# Tuning an antibody against a Clostridium ABC-three component protein

The target is ABC-three component system middle component 6 from Clostridium, or possibly one domain of it: MILPSKHVKLSESLIGLGAFIIELLNNEPMSLEDSWERFNKEYIDTEIIRKKHNIDTYIDAIMLLYMVGAIEINDKEELICI

The starting Fv, with heavy chain (HC) and light chain (LC) each numbered sequentially: VH: EVQLQESGPSLVKPSQTLSLTCSVTGDSVSSNGWSWIRKFPGNKLEYMGYISFIGYTYYHPSLKSRISITRDTSKNQYYLQLNSVTTEDTATYYCARKKGEYWGQGTSVTVSS VL: DIVLTQSPATLSVTPGDSVSLSCRASQSVSHYLHWYQQKSHESPRLLIKYANQLESGIPSRFSGSGSGTDFTLSINSVETEDFGMYFCQQTDDKPYTFGGGTKLEIK

Computed backbone of the complex, before any changes:
């Protein structure tokens, strides 16, 4: 049984994405959709992050942050940093 | 309460390097992003750049060839270095948390022979 | 670069008046527009963030409105301590930019 190298890269990519997402949400609470738009504008369009990520990878990073308790969802359905 | 304090020379000769320090109290430099902003004579404000809490930097395009923003988390300080200054770099320099949430007192820097 | 145009350049009022300061962006900045006050010999102070969110510790006579390209800072019943310079800042697109300021002065 061979562990796929994609799982290792995906895990590393999710951790890296998580750090940028936390930085973004530390400025203001945002809906998931607004956070994705802001992420692209702050980091992708400026080439701070050269690897483009699709929305599915972004959502996976959000879910990771939620599961580890780094973010919450408020009563306005906004993501917030804890 | 968060406080920021700029320190460095008030007079720099043309072609020299301007080096400023921002000392932060009441917060950790590693927990936030931090900016340098300057105000020219005549009340024109310019956002110079920032260092993010994860250590990435952004610089204003007009300054990119000669600016450096760094930090030392063990001293709870972050720094501005501006190379090859001219009289057009005469300004009041501010450090700020995030993009302008809290500002230091400002330090006046004159570039003159 | 996004240009922020503040008007008027100078606004002369009597304490007790209500005033509005304008900031116009050369392209949409969504809600990423912030207002600062700078009195003589002081550092800028954040008043309003994200177009309409009052910063903690700022008197409720200050309010902000607008989105996109047209923004307004309102001061209801100006007090003597309110005189000074007011700047808008956009943080939607890099480079982040400031307006040229409005001077609020006593009539």
């Amino acid at each position: 049984m061979i562990l796929p190298s994609k799982h290792v890269k995906l895990s590393e990519s999710l951790i890296g994405l998580g750090a940028f997402i936390i930085e973004l949400l530390n400025n203001e609470p945002m809906s998931l959709e607004d956070s994705w738009e802001r992420f692209n504008k702050e980091y992708i369009d400026t080439e701070i992050i050269r690897k483009k990520h699709n929305i599915d990878t972004y959502i996976d990073a959000i879910m990771l942050l939620y599961m580890v308790g780094a973010i919450e969802i408020n009563d306005k359905e906004e993501l917030i940093c804890i | 309460e968060v406080q920021l304090q700029e320190s460095g020379p008030s007079l720099v000769k043309p072609s020299q390097t301007l080096s400023l320090t921002c000392s932060v109290t009441g917060d950790s430099v590693s927990s936030n992003g931090w900016s340098w902003i300057r105000k020219f004579p005549g009340n024109k404000l310019e956002y110079m750049g920032y260092i993010s809490f994860i250590g990435y930097t952004y610089y204003h395009p007009s300054l990119k060839s000669r600016i450096s923003i760094t930090r030392d988390t063990s001293k709870n300080q972050y720094y501005l270095q501006l190379n090859s200054v001219t009289t057009e770099d005469t300004a009041t320099y501010y450090c700020a948390r995030k993009k302008g949430e809290y500002w230091g007192q400002g330090t006046s820097v004159t570039v003159s022979s | 670069d996004i240009v922020l145009t503040q008007s008027p350049a100078t606004l002369s009022v009597t304490p007790g008046d209500s005033v509005s300061l304008s900031c116009r962006a050369s392209q949409s900045v969504s809600h990423y527009l912030h207002w600062y006050q700078q009195k003589s010999h002081e550092s800028p102070r954040l008043l309003i963030k994200y177009a309409n969110q009052l910063e903690s510790g700022i008197p409720s006579r200050f309010s902000g409105s607008g989105s996109g390209t047209d923004f307004t800072l309102s001061i209801n019943s100006v007090e003597t301590e309110d005189f000074g310079m007011y700047f808008c800042q956009q943080t939607d697109d890099k480079p982040y930019t400031f307006g040229g300021g409005t001077k609020l002065e006593i009539k």

Every structure and outcome here is a computer prediction, not a laboratory measurement.

## 1. What does LC Y32L + LC D93V do?

This candidate comes out behind in the prediction. In CDR-L1, Y32 hydrogen-bonds to target E28 and rests against it and R38, while D93 in CDR-L3 leans on target K41. Both replacements have nonpolar side chains, probably ill suited to this charged patch. No reliable pose emerges, and the blame cannot be divided.

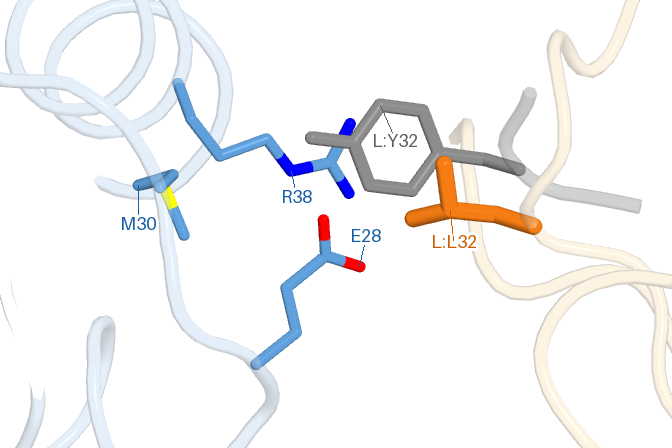
LC Y32L near target E28, M30 and R38, with the old side chain gray, the new one orange and the target blue. Dashes in these pictures mark polar contacts in a single prediction; some don't hold up in repeat predictions, and the text doesn't count them.

## 2. How does LC D92Q + LC Y96K fare?

Predicted binding is reduced. In CDR-L3, D92 forms salt bridges with target R38 and K41, and Y96 hydrogen-bonds to target E42. Glutamine removes a complementary charge. Lysine might in principle pair with E42, but the candidate's placement is too uncertain to tell.

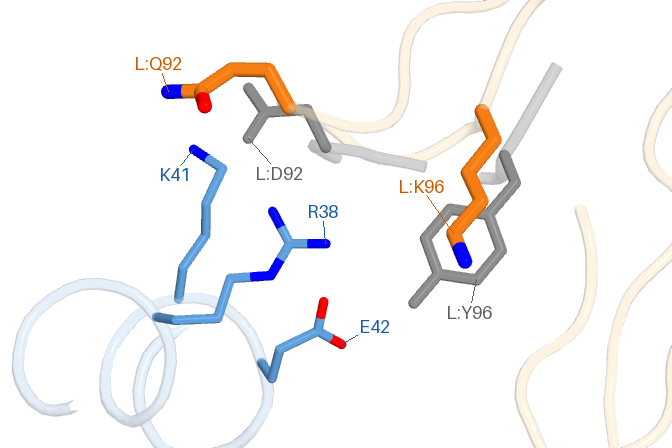
LC D92Q + LC Y96K with target R38, K41 and E42.

## 3. What about LC Y32H + LC Y50K?

The modelled interface deteriorates. Both tyrosines lie against target E28, and Y50 in CDR-L2 also hydrogen-bonds to the backbone of target N27. The candidate has no dependable pose, which suggests that offering a positive charge to E28 cannot make up for losing these rings.

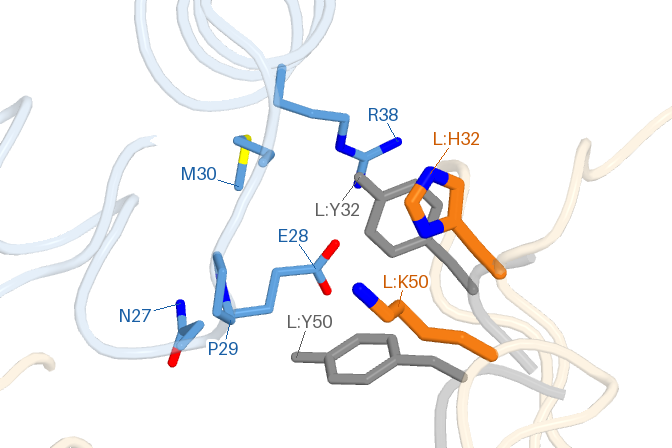
LC Y32H + LC Y50K beside target N27, E28 and R38.

## 4. What follows from HC N32D + HC I54R?

The pair is expected to hurt, and leaves the docking unresolved. N32 in CDR-H1 hydrogen-bonds to target N26, and I54 in CDR-H2 covers target A19 and F20. Aspartate loses the amide's donor group and arginine brings charge to a greasy spot. Either could be responsible.

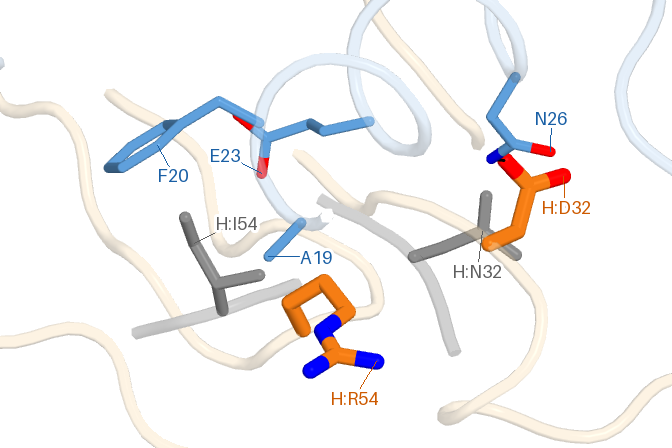
HC N32D + HC I54R around target A19, F20, E23 and N26.

## 5. Where does HC I54L + LC S30K land?

It comes out ahead in the prediction and becomes the parent sequence. Leucine keeps the hydrophobic contact with target A19 and F20 and also reaches E23. In CDR-L1, S30 has no consistent partner, and K30 sits near the like charges of target R38 and K41.

HC K99 loses its salt bridge to target E42, and LC K94 lets go of target T46 and the E42 backbone. Leucine's fit is a plausible source of the gain, but neither substitution is tested alone.

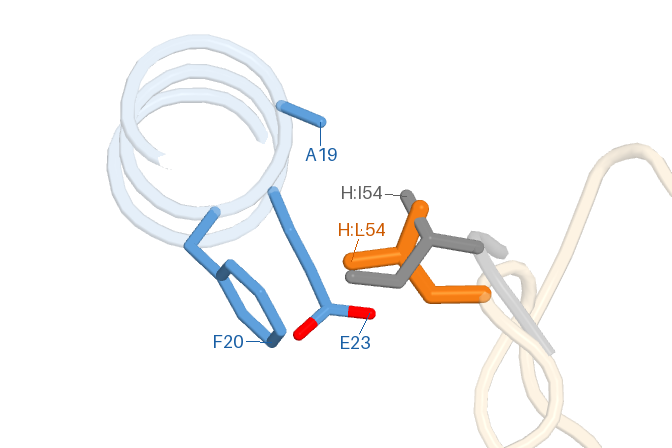
HC I54L against target A19, F20 and E23.

## 6. What does LC D93V do alone?

Predicted binding is reduced. In the current parent sequence, D93 both touches target K41 and forms a salt bridge with it. Valine gives no trustworthy pose, so the negative charge probably matters here.

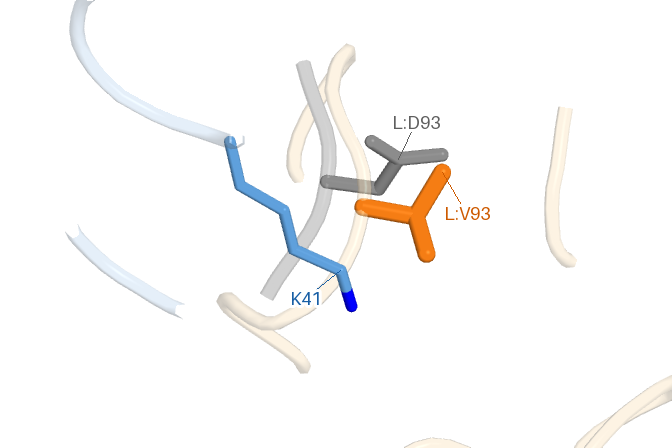
LC D93V next to target K41.

## 7. What happens with HC Y56F + LC Y96S?

Predicted binding is essentially unchanged, and the parent sequence stays. In CDR-H2, F56 keeps tyrosine's contacts with target F20 and I48, but loses Y43 and E23, hydrogen bond included. LC Y96 only grazes target E42 by now, serine finds no lasting partner, and LC K94 regains target T46. Neither tyrosine's hydroxyl seems essential.

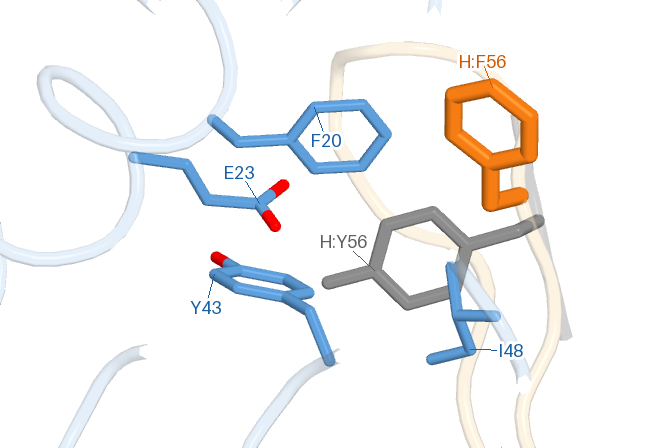
HC Y56F among target F20, E23, Y43 and I48.

## 8. How does HC F53L compare?

It comes out about level in the prediction and is not kept. Like phenylalanine, leucine at this CDR-H2 position rests on target E23, and its backbone adds a hydrogen bond there. Elsewhere, LC Y32 loses its hydrogen bond to target E28. Position 53 apparently needs no aromatic ring.

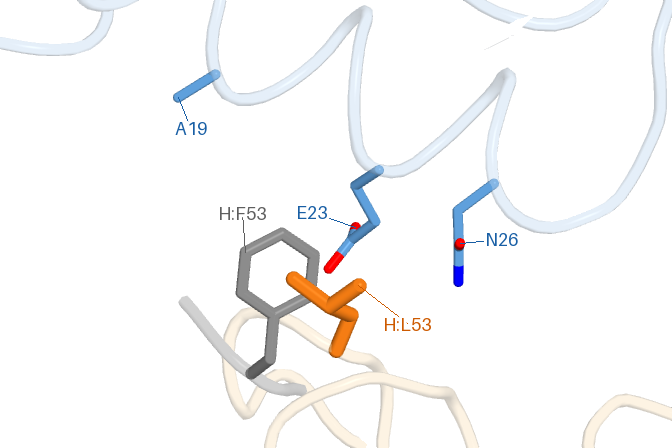
HC F53L near target A19, E23 and N26.

## 9. What comes of LC Y32R + LC D92L?

The modelled interface deteriorates sharply, with no credible pose left. Y32 bridges target E28 and R38, while D92 holds R38 and K41 through salt bridges and backbone hydrogen bonds. The substitutions add a positive charge and remove a negative one beside R38, so repulsion is a likely contributor.

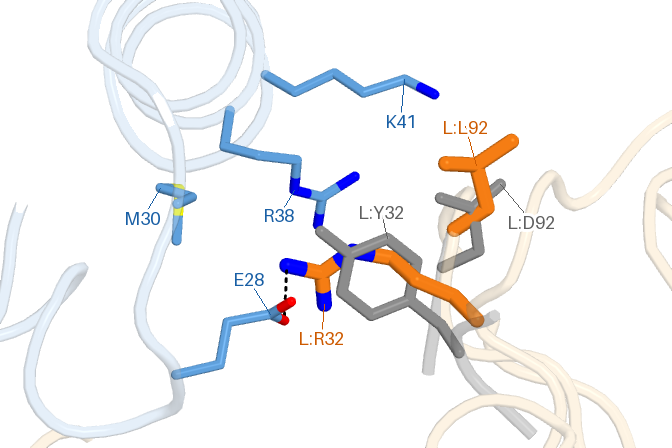
LC Y32R + LC D92L with target E28, R38 and K41.

## 10. And HC Y56N + LC Y50R?

This candidate falls behind in the prediction and cannot be placed with confidence. Asparagine gives up the ring covering target F20 and I48, which phenylalanine preserved. Arginine replaces the tyrosine at target N27 and E28. Lost aromatic packing may explain the result, at either site or both.

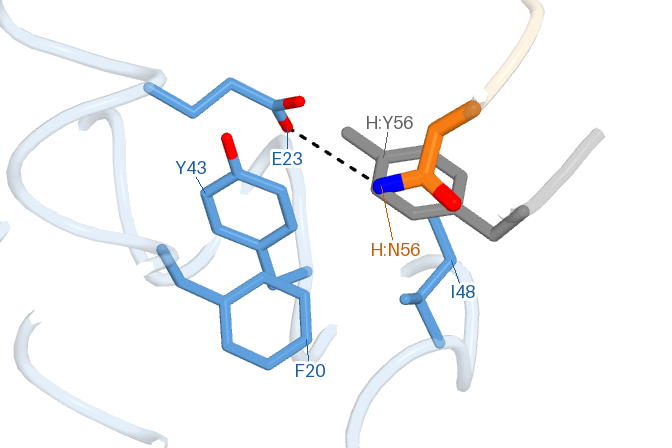
HC Y56N facing target F20, E23, Y43 and I48.

## 11. What is the effect of HC S52E + LC T91I?

Predicted binding is greatly reduced, and the pose becomes uncertain. S52 in CDR-H2 just brushes target E23, so glutamate would bring like charges together. T91 in CDR-L3 hydrogen-bonds to target R38 through its backbone, an arrangement that bulkier isoleucine might disturb.

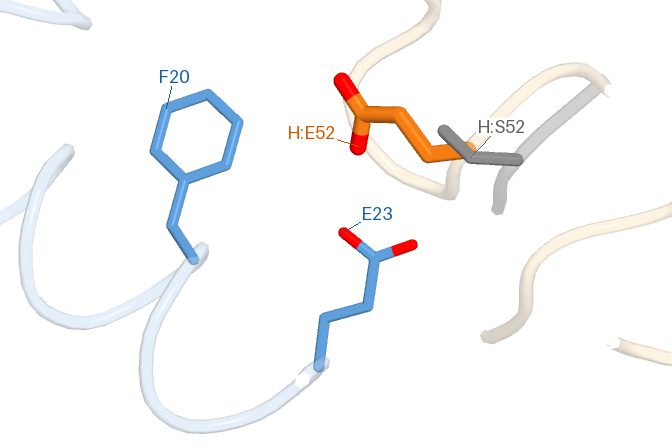
HC S52E near target F20 and E23.

## 12. How does LC Y32H do by itself?

It is expected to hurt, and yields no convincing pose. Histidine is aromatic and polar, but probably too short to reproduce tyrosine's hydrogen bond to target E28 while lying against R38. This time the loss belongs to position 32 alone.

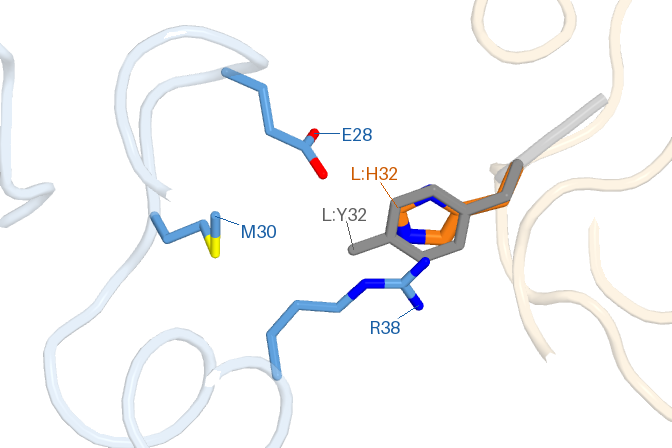
LC Y32H beside target E28, M30 and R38.

## 13. What changes with HC T57A + LC K94A?

The modelled interface improves, making this the new parent sequence. In CDR-H2, T57 has no regular partner, whereas alanine lightly touches target I48. In CDR-L3, A94 gives up lysine's salt bridge to target E42 and skims T46.

Nearby, HC Y58 settles on target T46, framework HC K64 pairs with target E47, and LC Y96 hydrogen-bonds to E42. Meanwhile LC Y50 leaves target N27 and E28, and LC D92 loses its backbone bond to target K41. Smaller side chains may let the target's T46–I48 loop come closer, though the credit cannot be split.

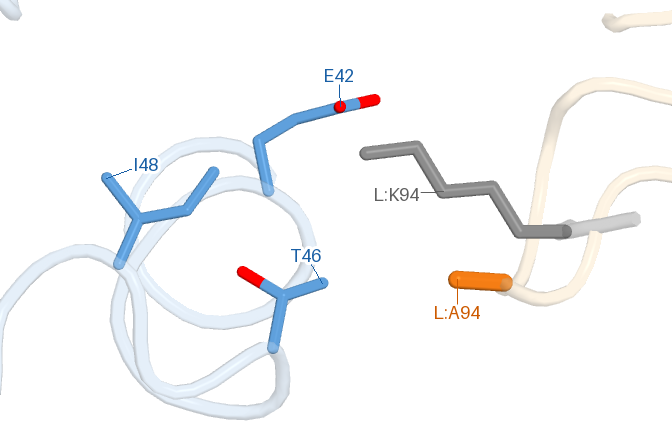
LC K94A with target E42, T46 and I48.

## 14. What does HC Y50F do?

Predicted binding holds steady, so the parent sequence stands. Both rings sit against target I48 from CDR-H2, suggesting that the hydroxyl contributes little in this setting.

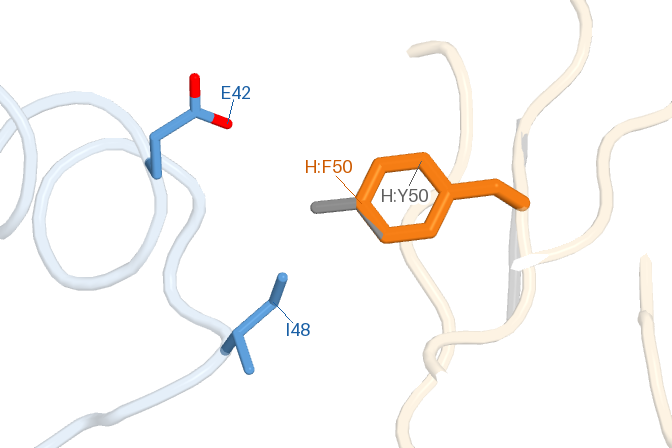
HC Y50F near target E42 and I48.

## 15. What about LC A94H?

The prediction is a near tie, and alanine stays. Histidine goes beyond alanine's light touch on target T46, pressing against it and hydrogen-bonding to target E42. HC Y50 also bonds to E42 and LC Y50 returns to target N27 and E28, but HC K64 loses target E47. The gains and losses may simply offset each other.

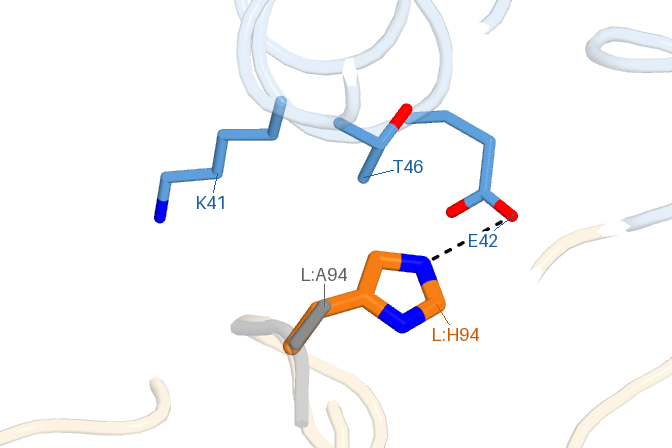
LC A94H beside target K41, E42 and T46.

## 16. How does HC F53S fare?

Predicted binding is improved, and the substitution is kept. Phenylalanine merely lies against target E23, whereas serine hydrogen-bonds to it through both side chain and backbone. Leucine made the backbone bond without a predicted gain, so a small side chain with a hydroxyl seems the better partner for this carboxylate.

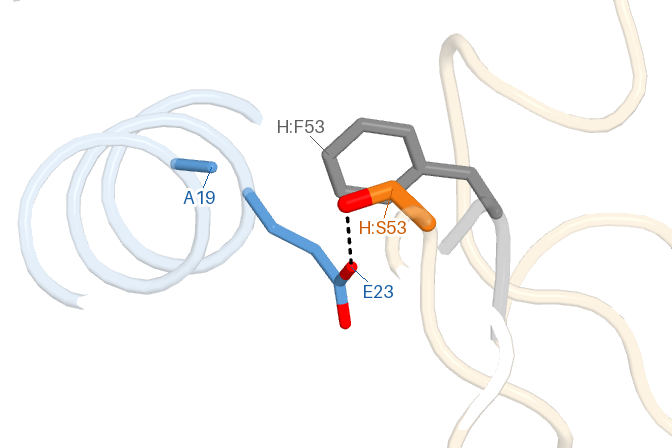
HC F53S with target A19 and E23.

## What does this target want?

The best design carries HC F53S + HC I54L + HC T57A + LC S30K + LC K94A. It has a confident modelled interface and comes out far ahead of the start in the prediction.

Its sequence is: VH: EVQLQESGPSLVKPSQTLSLTCSVTGDSVSSNGWSWIRKFPGNKLEYMGYISSLGYAYYHPSLKSRISITRDTSKNQYYLQLNSVTTEDTATYYCARKKGEYWGQGTSVTVSS VL: DIVLTQSPATLSVTPGDSVSLSCRASQSVKHYLHWYQQKSHESPRLLIKYANQLESGIPSRFSGSGSGTDFTLSINSVETEDFGMYFCQQTDDAPYTFGGGTKLEIK

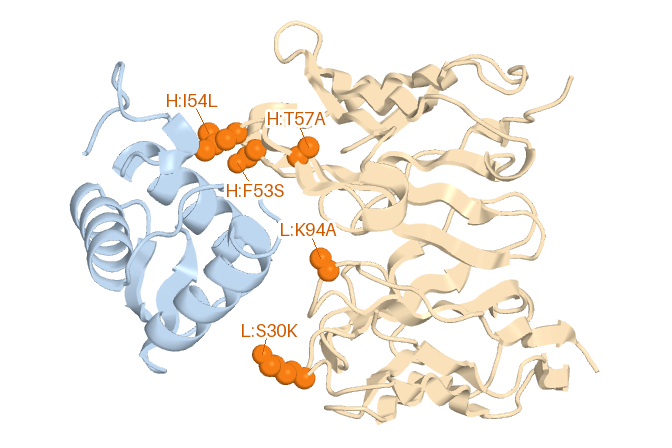
The final complex, with the target pale blue, the binder pale orange and side chains that differ from the start as orange spheres.

On the heavy chain, the predictions favor a small hydrogen-bonding residue at 53 for target E23, and a hydrophobic one at 54 for target G16, A19 and F20. Rings at HC 50 and 58 cover target I48. HC 56 tolerates phenylalanine, although its tyrosine ends up against target S11. HC K98 holds the backbone of target N26, while HC K99 and K64 pair with target E42 and E47.

On the light chain, they favor tyrosine at 32 between target E28 and R38, supported by LC H31 and Y50 at E28. Aspartates at LC 92 and 93 match the target's R38–K41 patch, and the LC T91 backbone bonds to R38. LC K30 finally pairs with target E37, despite like charges nearby. LC 94 accepts alanine or histidine.

The clearest things to avoid are shortening LC Y32 and making LC D93 hydrophobic. Paired substitutions also argue, less directly, against neutralizing LC D92, adding bulk at LC 91, replacing the rings at HC 56 or LC 50 with polar side chains, and putting acid at HC 52 or charge at HC 54.